# Editing a nanobody against a Luteibacter HicB antitoxin

The starting design is a 122-residue nanobody that rests all three of its binding loops on a HicB family antitoxin from a Luteibacter type II toxin-antitoxin system.

Target sequence, possibly one domain of the protein: MQDTIYFVQGFRAADGQRSRFTALPGFACGSADQARHRVETLGATCDGVIAWCQQADLATGEYGAPVLLQRLGNVPDLR

Starting nanobody: QLQLVESGGGLVQPGGSLRLSCAASGFTIGNHQMAWVRQPHGKGLEYIATIYGFFLLKWYSDSVKGRFTISRDNAKNTLYLQMNSLKPEDTAMYYCAKTRPGEGYEEIIEYKGQGTQVTVSS

Co-folded model of the target and the binder:
């Protein structure tokens, strides 16, 4: 049985005007609602935040392609 | 079966260069956060470089920044570490790791290969 794993990552943009970033606190969450809440709280202290999810087969460790849930502020280019 | 197989280690003189490779099987490397970690003999693990899965960003420890470059080739399902300007203190077992975000600044190793030895000496 596959599970969905939710992730949130904060970022600080160097100079605010360059596309250079530092990764800030990141979190694994249990639900989309938890991930959206983390985006709101991190958005107050980070220059950018991304939330996404991946299907995960916990027995094999394989993750599917990331699916964007929310993007706020200045973030790195997505793959 | 998840598998990470490191290669490219060896003996090199200070100032030299090496390129490490990590062949991944059993999962799609591009969907995952990946890292190189190293362990000098008798010491703890050190995270040295991370390449992120969903966003275009790389991280390097201060000890290797400017000298080492992490990269991957998704078509070959392979992670690389280019090591330039090697120093004796870079001597360690080098591991390729499949990682993910933990809590705060923590990076969690989900799986680590068997490692490849790098020895830098005169």
């Amino acid at each position: 049985m596959q599970d969905t794993i939710y992730f949130v990552q904060g970022f600080r943009a160097a100079d605010g005007q360059r596309s250079r970033f530092t990764a800030l606190p990141g979190f694994a969450c249990g639900s989309a609602d938890q991930a959206r809440h983390r985006v709101e709280t991190l958005g107050a202290t980070c220059d950018g935040v991304i939330a996404w999810c991946q299907q995960a087969d916990l027995a094999t460790g394989e993750y599917g392609a990331p699916v964007l849930l929310q993007r706020l502020g200045n973030v790195p280019d997505l793959r | 079966q998840l598998q990470l197989v490191e290669s490219g280690g060896g003996l090199v003189q200070p100032g030299g260069s090496l390129r490490l490779s990590c062949a991944a099987s059993g999962f799609t490397i591009g969907n995952h956060q990946m890292a190189w970690v190293r362990q000098p003999h008798g010491k703890g693990l050190e995270y040295i470089a991370t390449i992120y899965g969903f966003f275009l960003l790389k991280w390097y420890s201060d000890s290797v920044k400017g000298r080492f470059t992490i990269s991957r080739d998704n078509a070959k399902n392979t992670l690389y570490l280019q090591m330039n300007s090697l120093k004796p203190e870079d001597t360690a077992m080098y591991y390729c790791a499949k990682t993910r975000p933990g809590e705060g600044y923590e990076e969690i190793i989900e799986y680590k290969g068997q490692g490849t030895q790098v020895t830098v000496s005169s």

Numbering is sequential along each chain, without an antibody scheme. The binder's first loop lies against target Glu62 and Tyr63. Its second sets Phe54 and Phe55 on a largely hydrophobic surface around target Trp52, and its third reaches target Phe7 and Phe27. All structures and effects described here come from computation, not from experiment.

## 1. Positions 54 and 56

The first variant puts tyrosine in place of binder Phe54 and phenylalanine in place of Leu56. Phe54 nestles among target Ile50, Trp52, Pro66, Leu68 and Leu78, while Leu56 lies against target Asp77 and Arg79. Predicted affinity falls sharply. No reliable pose emerges, so a poorly accommodated hydroxyl and crowding by the added ring are only guesses.

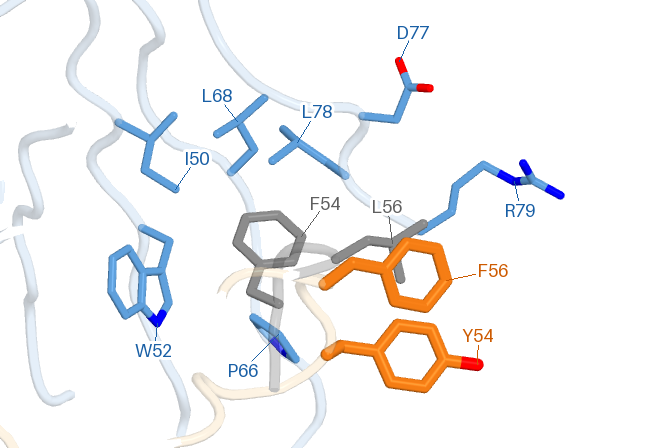
Tyrosine at 54 and phenylalanine at 56 near target Trp52, Asp77 and Arg79, with old side chains gray, new ones orange and target residues blue. The close-ups each come from a single predicted structure, whose polar contacts are dashed; the discussion ignores those that don't recur across predictions.

## 2. Position 53

Next comes phenylalanine in place of binder Gly53, whose backbone hydrogen-bonds to target Arg79. This edit is predicted to destabilize the complex severely. The binder's placement becomes uncertain, probably because a ring needs more room than this part of the loop offers.

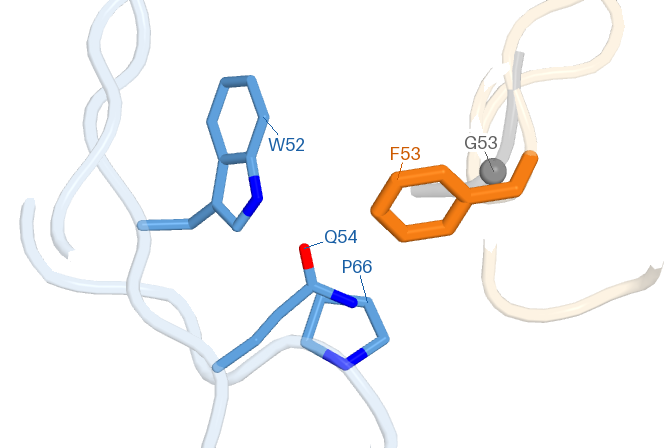
Phenylalanine in place of Gly53, with target Trp52, Gln54 and Pro66.

## 3. Position 103

Here the binder has phenylalanine in place of Glu103, which touches target Phe27 and forms a salt bridge with target Arg38. Predicted affinity rises, and this becomes the running best. The new ring rests on target Ala28 and Cys29, and binder Arg100 gains a hydrogen bond to target Tyr63. Nonpolar packing may be worth more here than a salt bridge that competes with water.

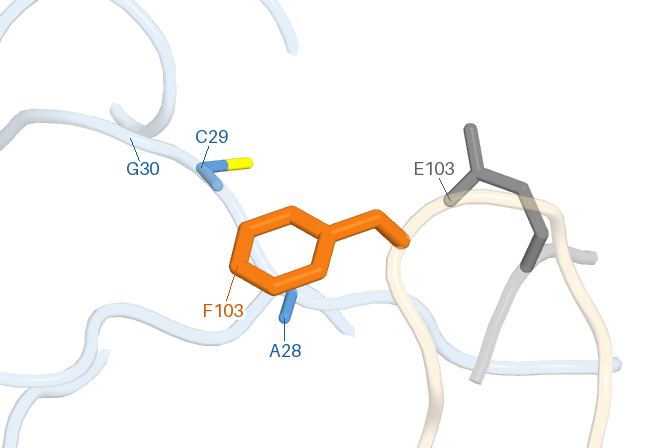
Phenylalanine in place of Glu103 beside target Ala28, Cys29 and Gly30, with the old binder laid onto the new pose.

## 4. Positions 53, 101 and 110

This variant combines glutamate in place of binder Gly53, isoleucine in place of Pro101 and arginine in place of Glu110. The glycine hydrogen-bonds to target Arg79, the proline sits on target Phe7, Gly26 and Phe27, and Glu110 hydrogen-bonds to target Tyr63. Predicted binding is greatly reduced. Without a dependable pose, contacts cannot show which edit matters.

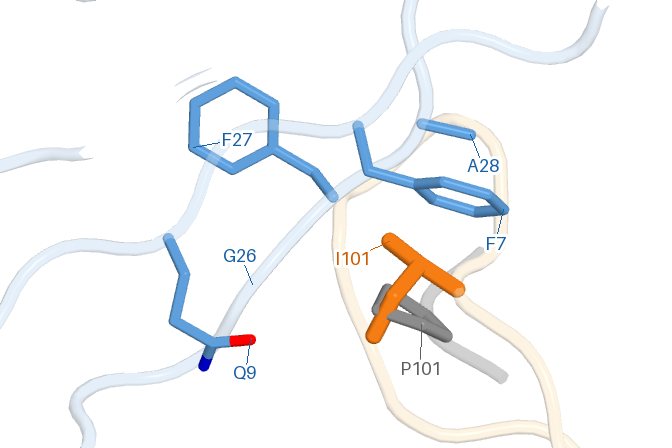
Isoleucine in place of Pro101, overlaid on the earlier pose near target Phe7 and Phe27.

## 5. Positions 27, 101 and 102

The binder takes histidine in place of Phe27, glutamate in place of Pro101 and asparagine in place of Gly102. The originals respectively touch target Glu62, cover the patch around target Phe7 and pair backbones with target Ala28. Predicted affinity decreases steeply, and the pose is unresolved. A charge facing aromatic rings could be costly, as could reshaping the proline-glycine stretch.

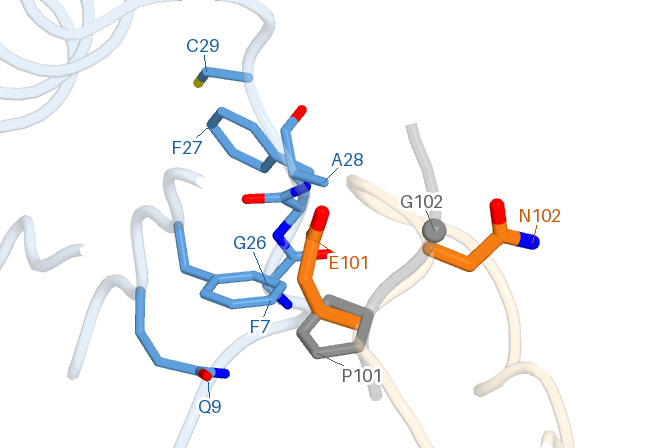
Glutamate at 101 and asparagine at 102, overlaid on the earlier pose near target Phe7, Phe27 and Ala28.

## 6. Positions 54, 102 and 105

The edits are methionine in place of binder Phe54, glutamine in place of Gly102 and valine in place of Tyr105. Phe54 fills the hydrophobic patch, Gly102 bonds to target Ala28, and Tyr105 contacts target Phe27 and Arg38. The modelled interface deteriorates badly. Methionine misses target Ile50 and Leu78, glutamine loses the backbone bond, and valine only grazes the surface. These losses plausibly add up.

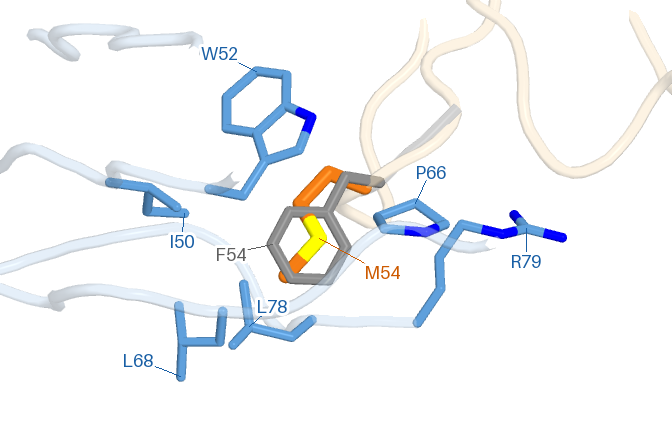
Methionine in place of Phe54, with target Ile50, Trp52 and Leu78.

## 7. Positions 27, 55 and 57

Now aspartate goes in place of binder Phe27, aspartate in place of Phe55 and tyrosine in place of Leu57. Binder Phe27 touches target Glu62; Phe55 meets target Gln9, Phe11, Trp52 and Pro76; Leu57 meets target Phe11, Phe21 and Ala23. Predicted affinity falls a long way, with no trustworthy pose. Carboxylates beside a glutamate and on a greasy surface are possible causes.

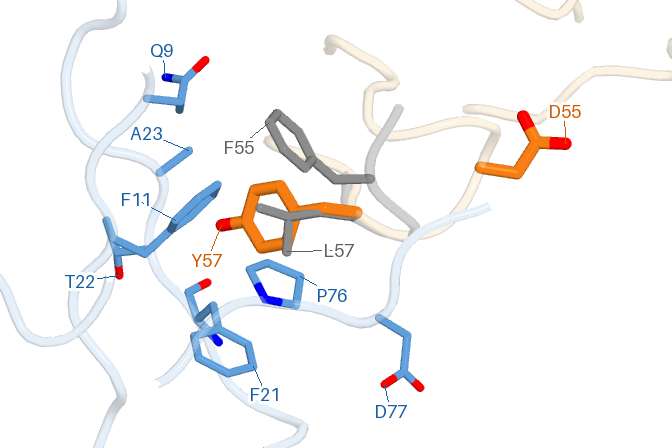
Tyrosine at 57 and aspartate at 55, overlaid on the earlier pose near target Phe11, Phe21 and Pro76.

## 8. Positions 31, 54 and 101

This binder carries aspartate in place of Asn31, glutamine in place of Phe54 and valine in place of Pro101. Asn31 hydrogen-bonds to target Gln54 and the target Tyr63 backbone, while the other two cover target Trp52 and Phe7 respectively. The combination is predicted to destabilize the complex greatly. No clear arrangement results, though polar glutamine seems a poor substitute for a well-packed ring.

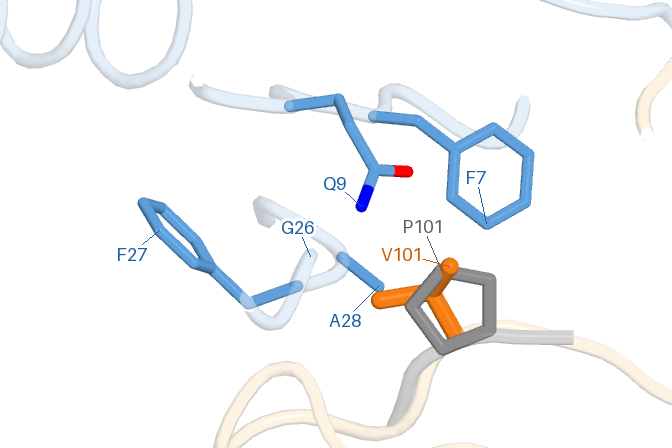
Valine in place of Pro101, overlaid on the earlier pose near target Phe7, Gly26 and Phe27.

## 9. Positions 54, 55 and 103

Three binder rings change, with isoleucine in place of Phe54, asparagine in place of Phe55 and leucine in place of Phe103. The first two share target Trp52, and the third covers target Ala28 and Cys29. Predicted binding is much reduced. Isoleucine loses target Leu68 and Leu78, asparagine makes only glancing contact, and leucine keeps just target Ala28. Binder Leu56 also releases target Asp77, suggesting a looser second loop.

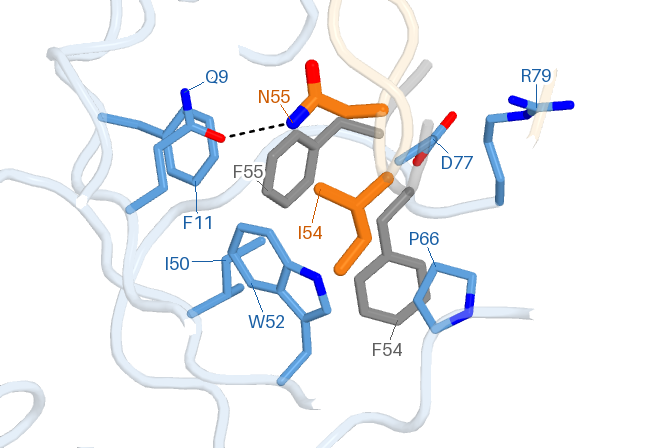
Isoleucine at 54 and asparagine at 55, with target Phe11, Ile50 and Trp52.

## 10. Positions 32, 101 and 102

The variant has phenylalanine in place of binder His32, isoleucine in place of Pro101 and methionine in place of Gly102. His32 hydrogen-bonds to the target Tyr63 backbone, and the proline-glycine pair runs along target Gly26 to Ala28. Predicted affinity decreases drastically, leaving the pose in doubt. Phenylalanine cannot supply histidine's side-chain hydrogen bond, but the third-loop edits may matter as much.

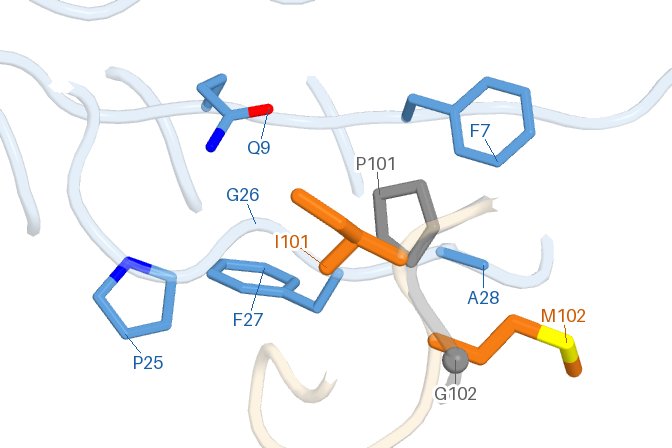
Isoleucine at 101 and methionine at 102, overlaid on the earlier pose near target Phe7, Phe27 and Ala28.

## 11. Position 54

The only edit is isoleucine in place of binder Phe54, the ring spanning target Ile50, Trp52, Pro66, Leu68 and Leu78. Predicted affinity falls. Isoleucine keeps the backbone bond to target Arg79 but packs against only Trp52 and Pro66 of that patch. Being hydrophobic is apparently not enough, and the ring's reach probably counts.

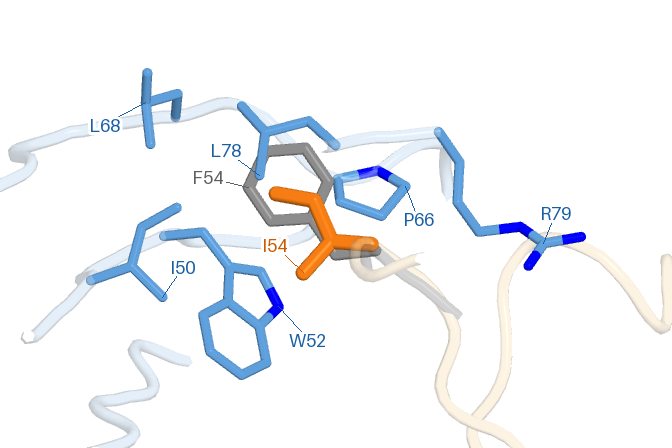
Isoleucine in place of Phe54, with target Ile50, Trp52, Pro66, Leu68 and Leu78.

## 12. Positions 28, 31 and 102

The binder receives tyrosine in place of Thr28, aspartate in place of Asn31 and aspartate in place of Gly102. These hydrogen-bond to target Glu62, Tyr63 and Ala28 respectively. Predicted binding is severely reduced, and no convincing pose remains. Aspartate lacks asparagine's side-chain donor, and extra negative charge near target Glu62 may also hurt.

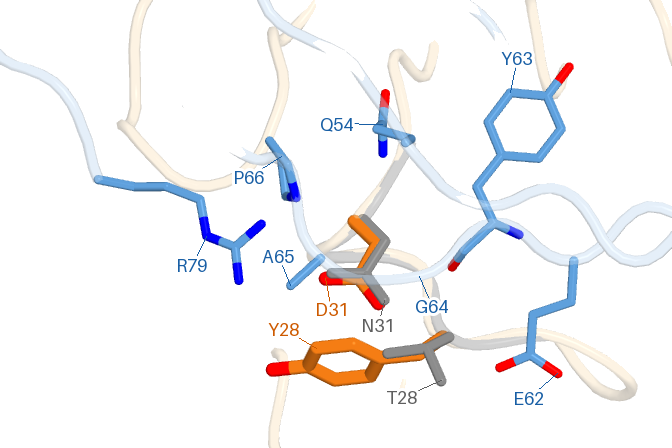
Aspartate at 31 and tyrosine at 28, overlaid on the earlier pose near target Gln54, Glu62 and Tyr63.

## 13. Positions 53 and 104

Serine goes in place of both binder Gly53, whose backbone bonds to target Arg79, and Gly104, which has no lasting target contact. The modelled interface improves, and both edits join the running best. Ser53 only brushes target Gln54 and Arg79, and Ser104 finds no steady partner, so contacts do not explain the gain. Replacing flexible glycines might steady the loops.

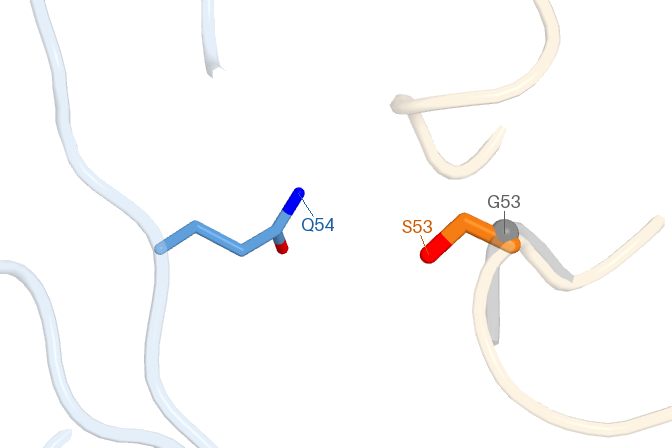
Serine in place of Gly53, with target Gln54.

## 14. Positions 58 and 102

This variant puts threonine in place of both binder Lys58, which has no regular target partner, and Gly102, which pairs backbones with target Ala28. Predicted affinity decreases. The backbone bond survives, but binder Tyr105 loses its hydrogen bond to target Arg38. A branched residue at 102 may nudge the loop, although the edit at 58 could contribute.

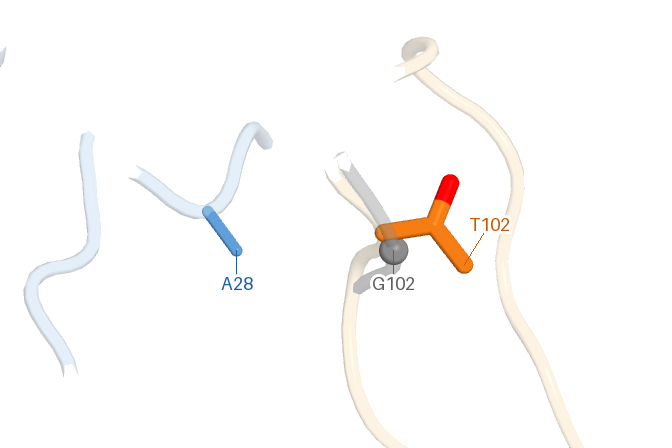
Threonine in place of Gly102, with target Ala28.

## 15. Positions 54 and 57

Isoleucine in place of binder Phe54 now comes with methionine in place of Leu57. The old residues occupy the patches around target Trp52 and Phe11 respectively. The modelled interface deteriorates sharply. Isoleucine gives up target Ile50, Leu68 and Leu78, whereas methionine keeps leucine's partners and adds target Pro76. The missing ring probably contributes, but the contacts leave the size of the drop unexplained.

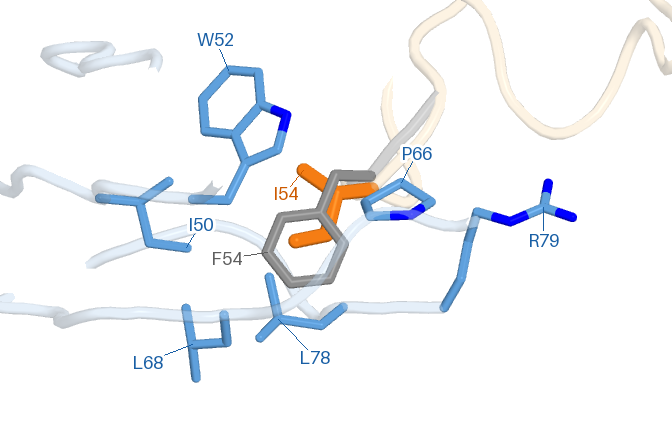
Isoleucine in place of Phe54, with target Ile50, Trp52 and Leu68.

## 16. Positions 54 and 103

Here isoleucine in place of binder Phe54 is paired with methionine in place of Phe103, removing rings from the target's Trp52 patch and from its Ala28 and Cys29. Predicted binding is essentially unchanged, and the running best stays. Isoleucine retains target Leu68 this time, while methionine hardly engages. New contacts elsewhere, including binder Leu2 on target Gly61, may offset the losses.

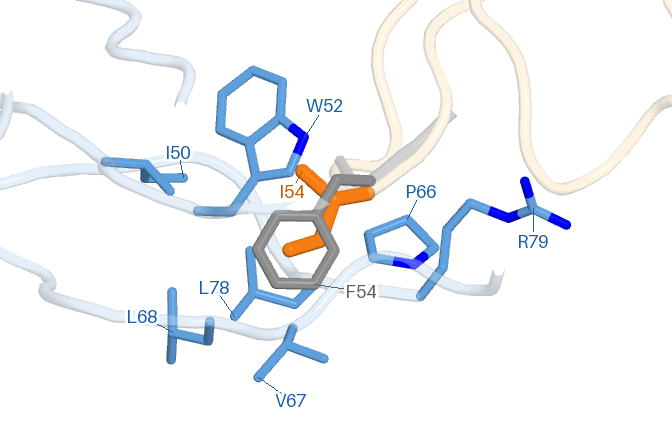
Isoleucine in place of Phe54, with target Trp52, Pro66 and Leu68.

## 17. Positions 26, 27 and 55

The binder gets aspartate in place of Gly26, leucine in place of Phe27 and threonine in place of Phe55. The first grazes target Glu62, the second rests on it, and Phe55 contacts target Gln9, Phe11, Ile50, Trp52 and Pro76. Together the edits are predicted to stabilize the complex, and all are carried forward.

Thr55 keeps target Phe11 and Pro76, while Asp26 and Leu27 scarcely reach the target. Binder His32 gains a hydrogen bond to target Glu62, and binder Asn31 and Leu57 gain packing on target Tyr63 and Pro76 respectively. Removing the rings may let neighbours settle closer, but no single edit can be credited.

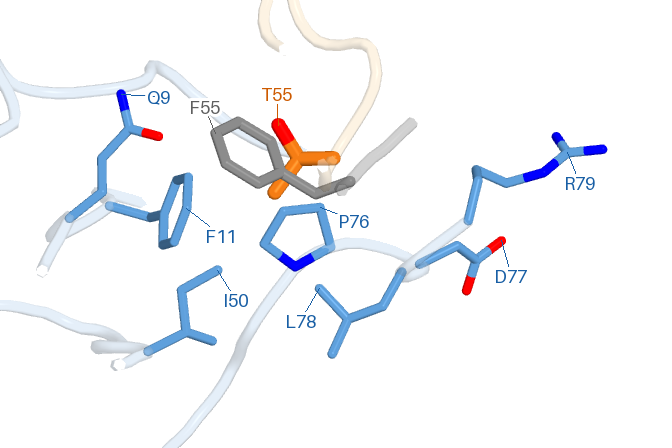
Threonine in place of Phe55, with target Gln9, Phe11 and Pro76.

## 18. Positions 31, 53 and 100

The edits are leucine in place of binder Asn31, tyrosine in place of Ser53 and tryptophan in place of Arg100. Asn31 hydrogen-bonds to target Gln54 and Tyr63, Ser53 skims target Trp52 and Gln54, and Arg100 leans on target Phe7. Predicted affinity falls heavily, with no settled pose. Crowding at 53 would echo variant 2, though the other edits may share responsibility.

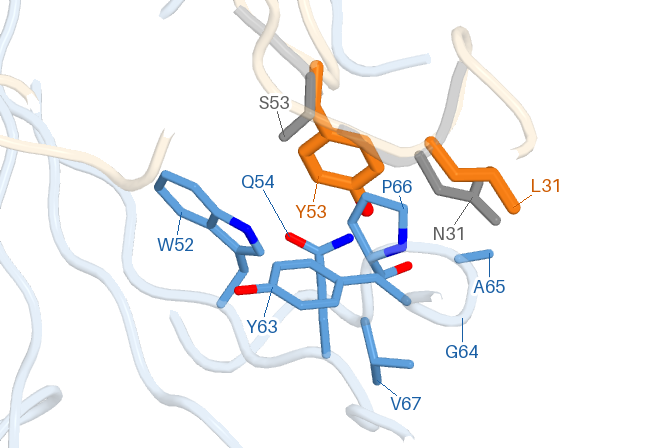
Leucine at 31 and tyrosine at 53, overlaid on the earlier pose near target Trp52, Gln54 and Tyr63.

## The overall best and what the target wants

Variant 17 is the overall best, with predicted binding greatly improved over the start. It carries the new binder residues Asp26, Leu27, Ser53, Thr55, Phe103 and Ser104.

Final sequence: QLQLVESGGGLVQPGGSLRLSCAASDLTIGNHQMAWVRQPHGKGLEYIATIYSFTLLKWYSDSVKGRFTISRDNAKNTLYLQMNSLKPEDTAMYYCAKTRPGFSYEEIIEYKGQGTQVTVSS

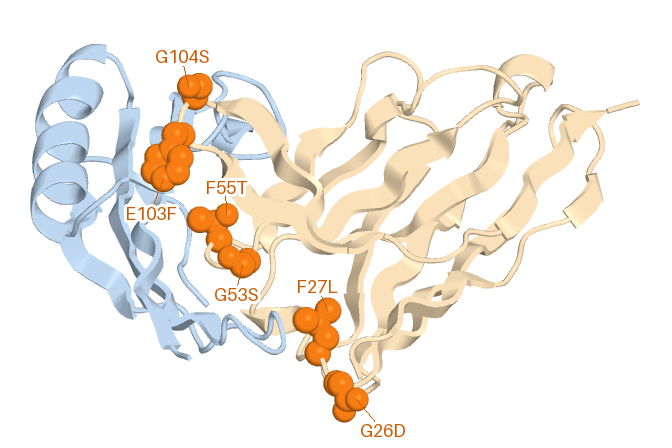
The final complex, with the target pale blue, the binder pale orange and side chains that differ from the start as orange spheres.

In the binder's second loop, the predictions favor phenylalanine at 54, spread across the hydrophobic patch around target Trp52, with Leu57 covering target Phe11 and Phe21. No variant replacing Phe54 comes out ahead, though one holds level. Position 53 does best small, as glycine or serine, and 55 need not be aromatic, at least alongside the edits at 26 and 27.

In the third loop, they favor phenylalanine over glutamate at 103, and keeping Pro101 and Gly102 against target Phe7 and Ala28. In the first, the best model relies on polar Thr28, Asn31 and His32 to hydrogen-bond with target Glu62 and Tyr63. The case for keeping these polar residues and the proline-glycine pair is less certain, since they change only in combinations.

For predicted affinity, the clearest things to avoid are a bulky ring at 53 and a side chain with less reach at 54. More tentatively, avoid disturbing the proline-glycine pair, removing first-loop hydrogen-bond donors or placing charges on the hydrophobic patches.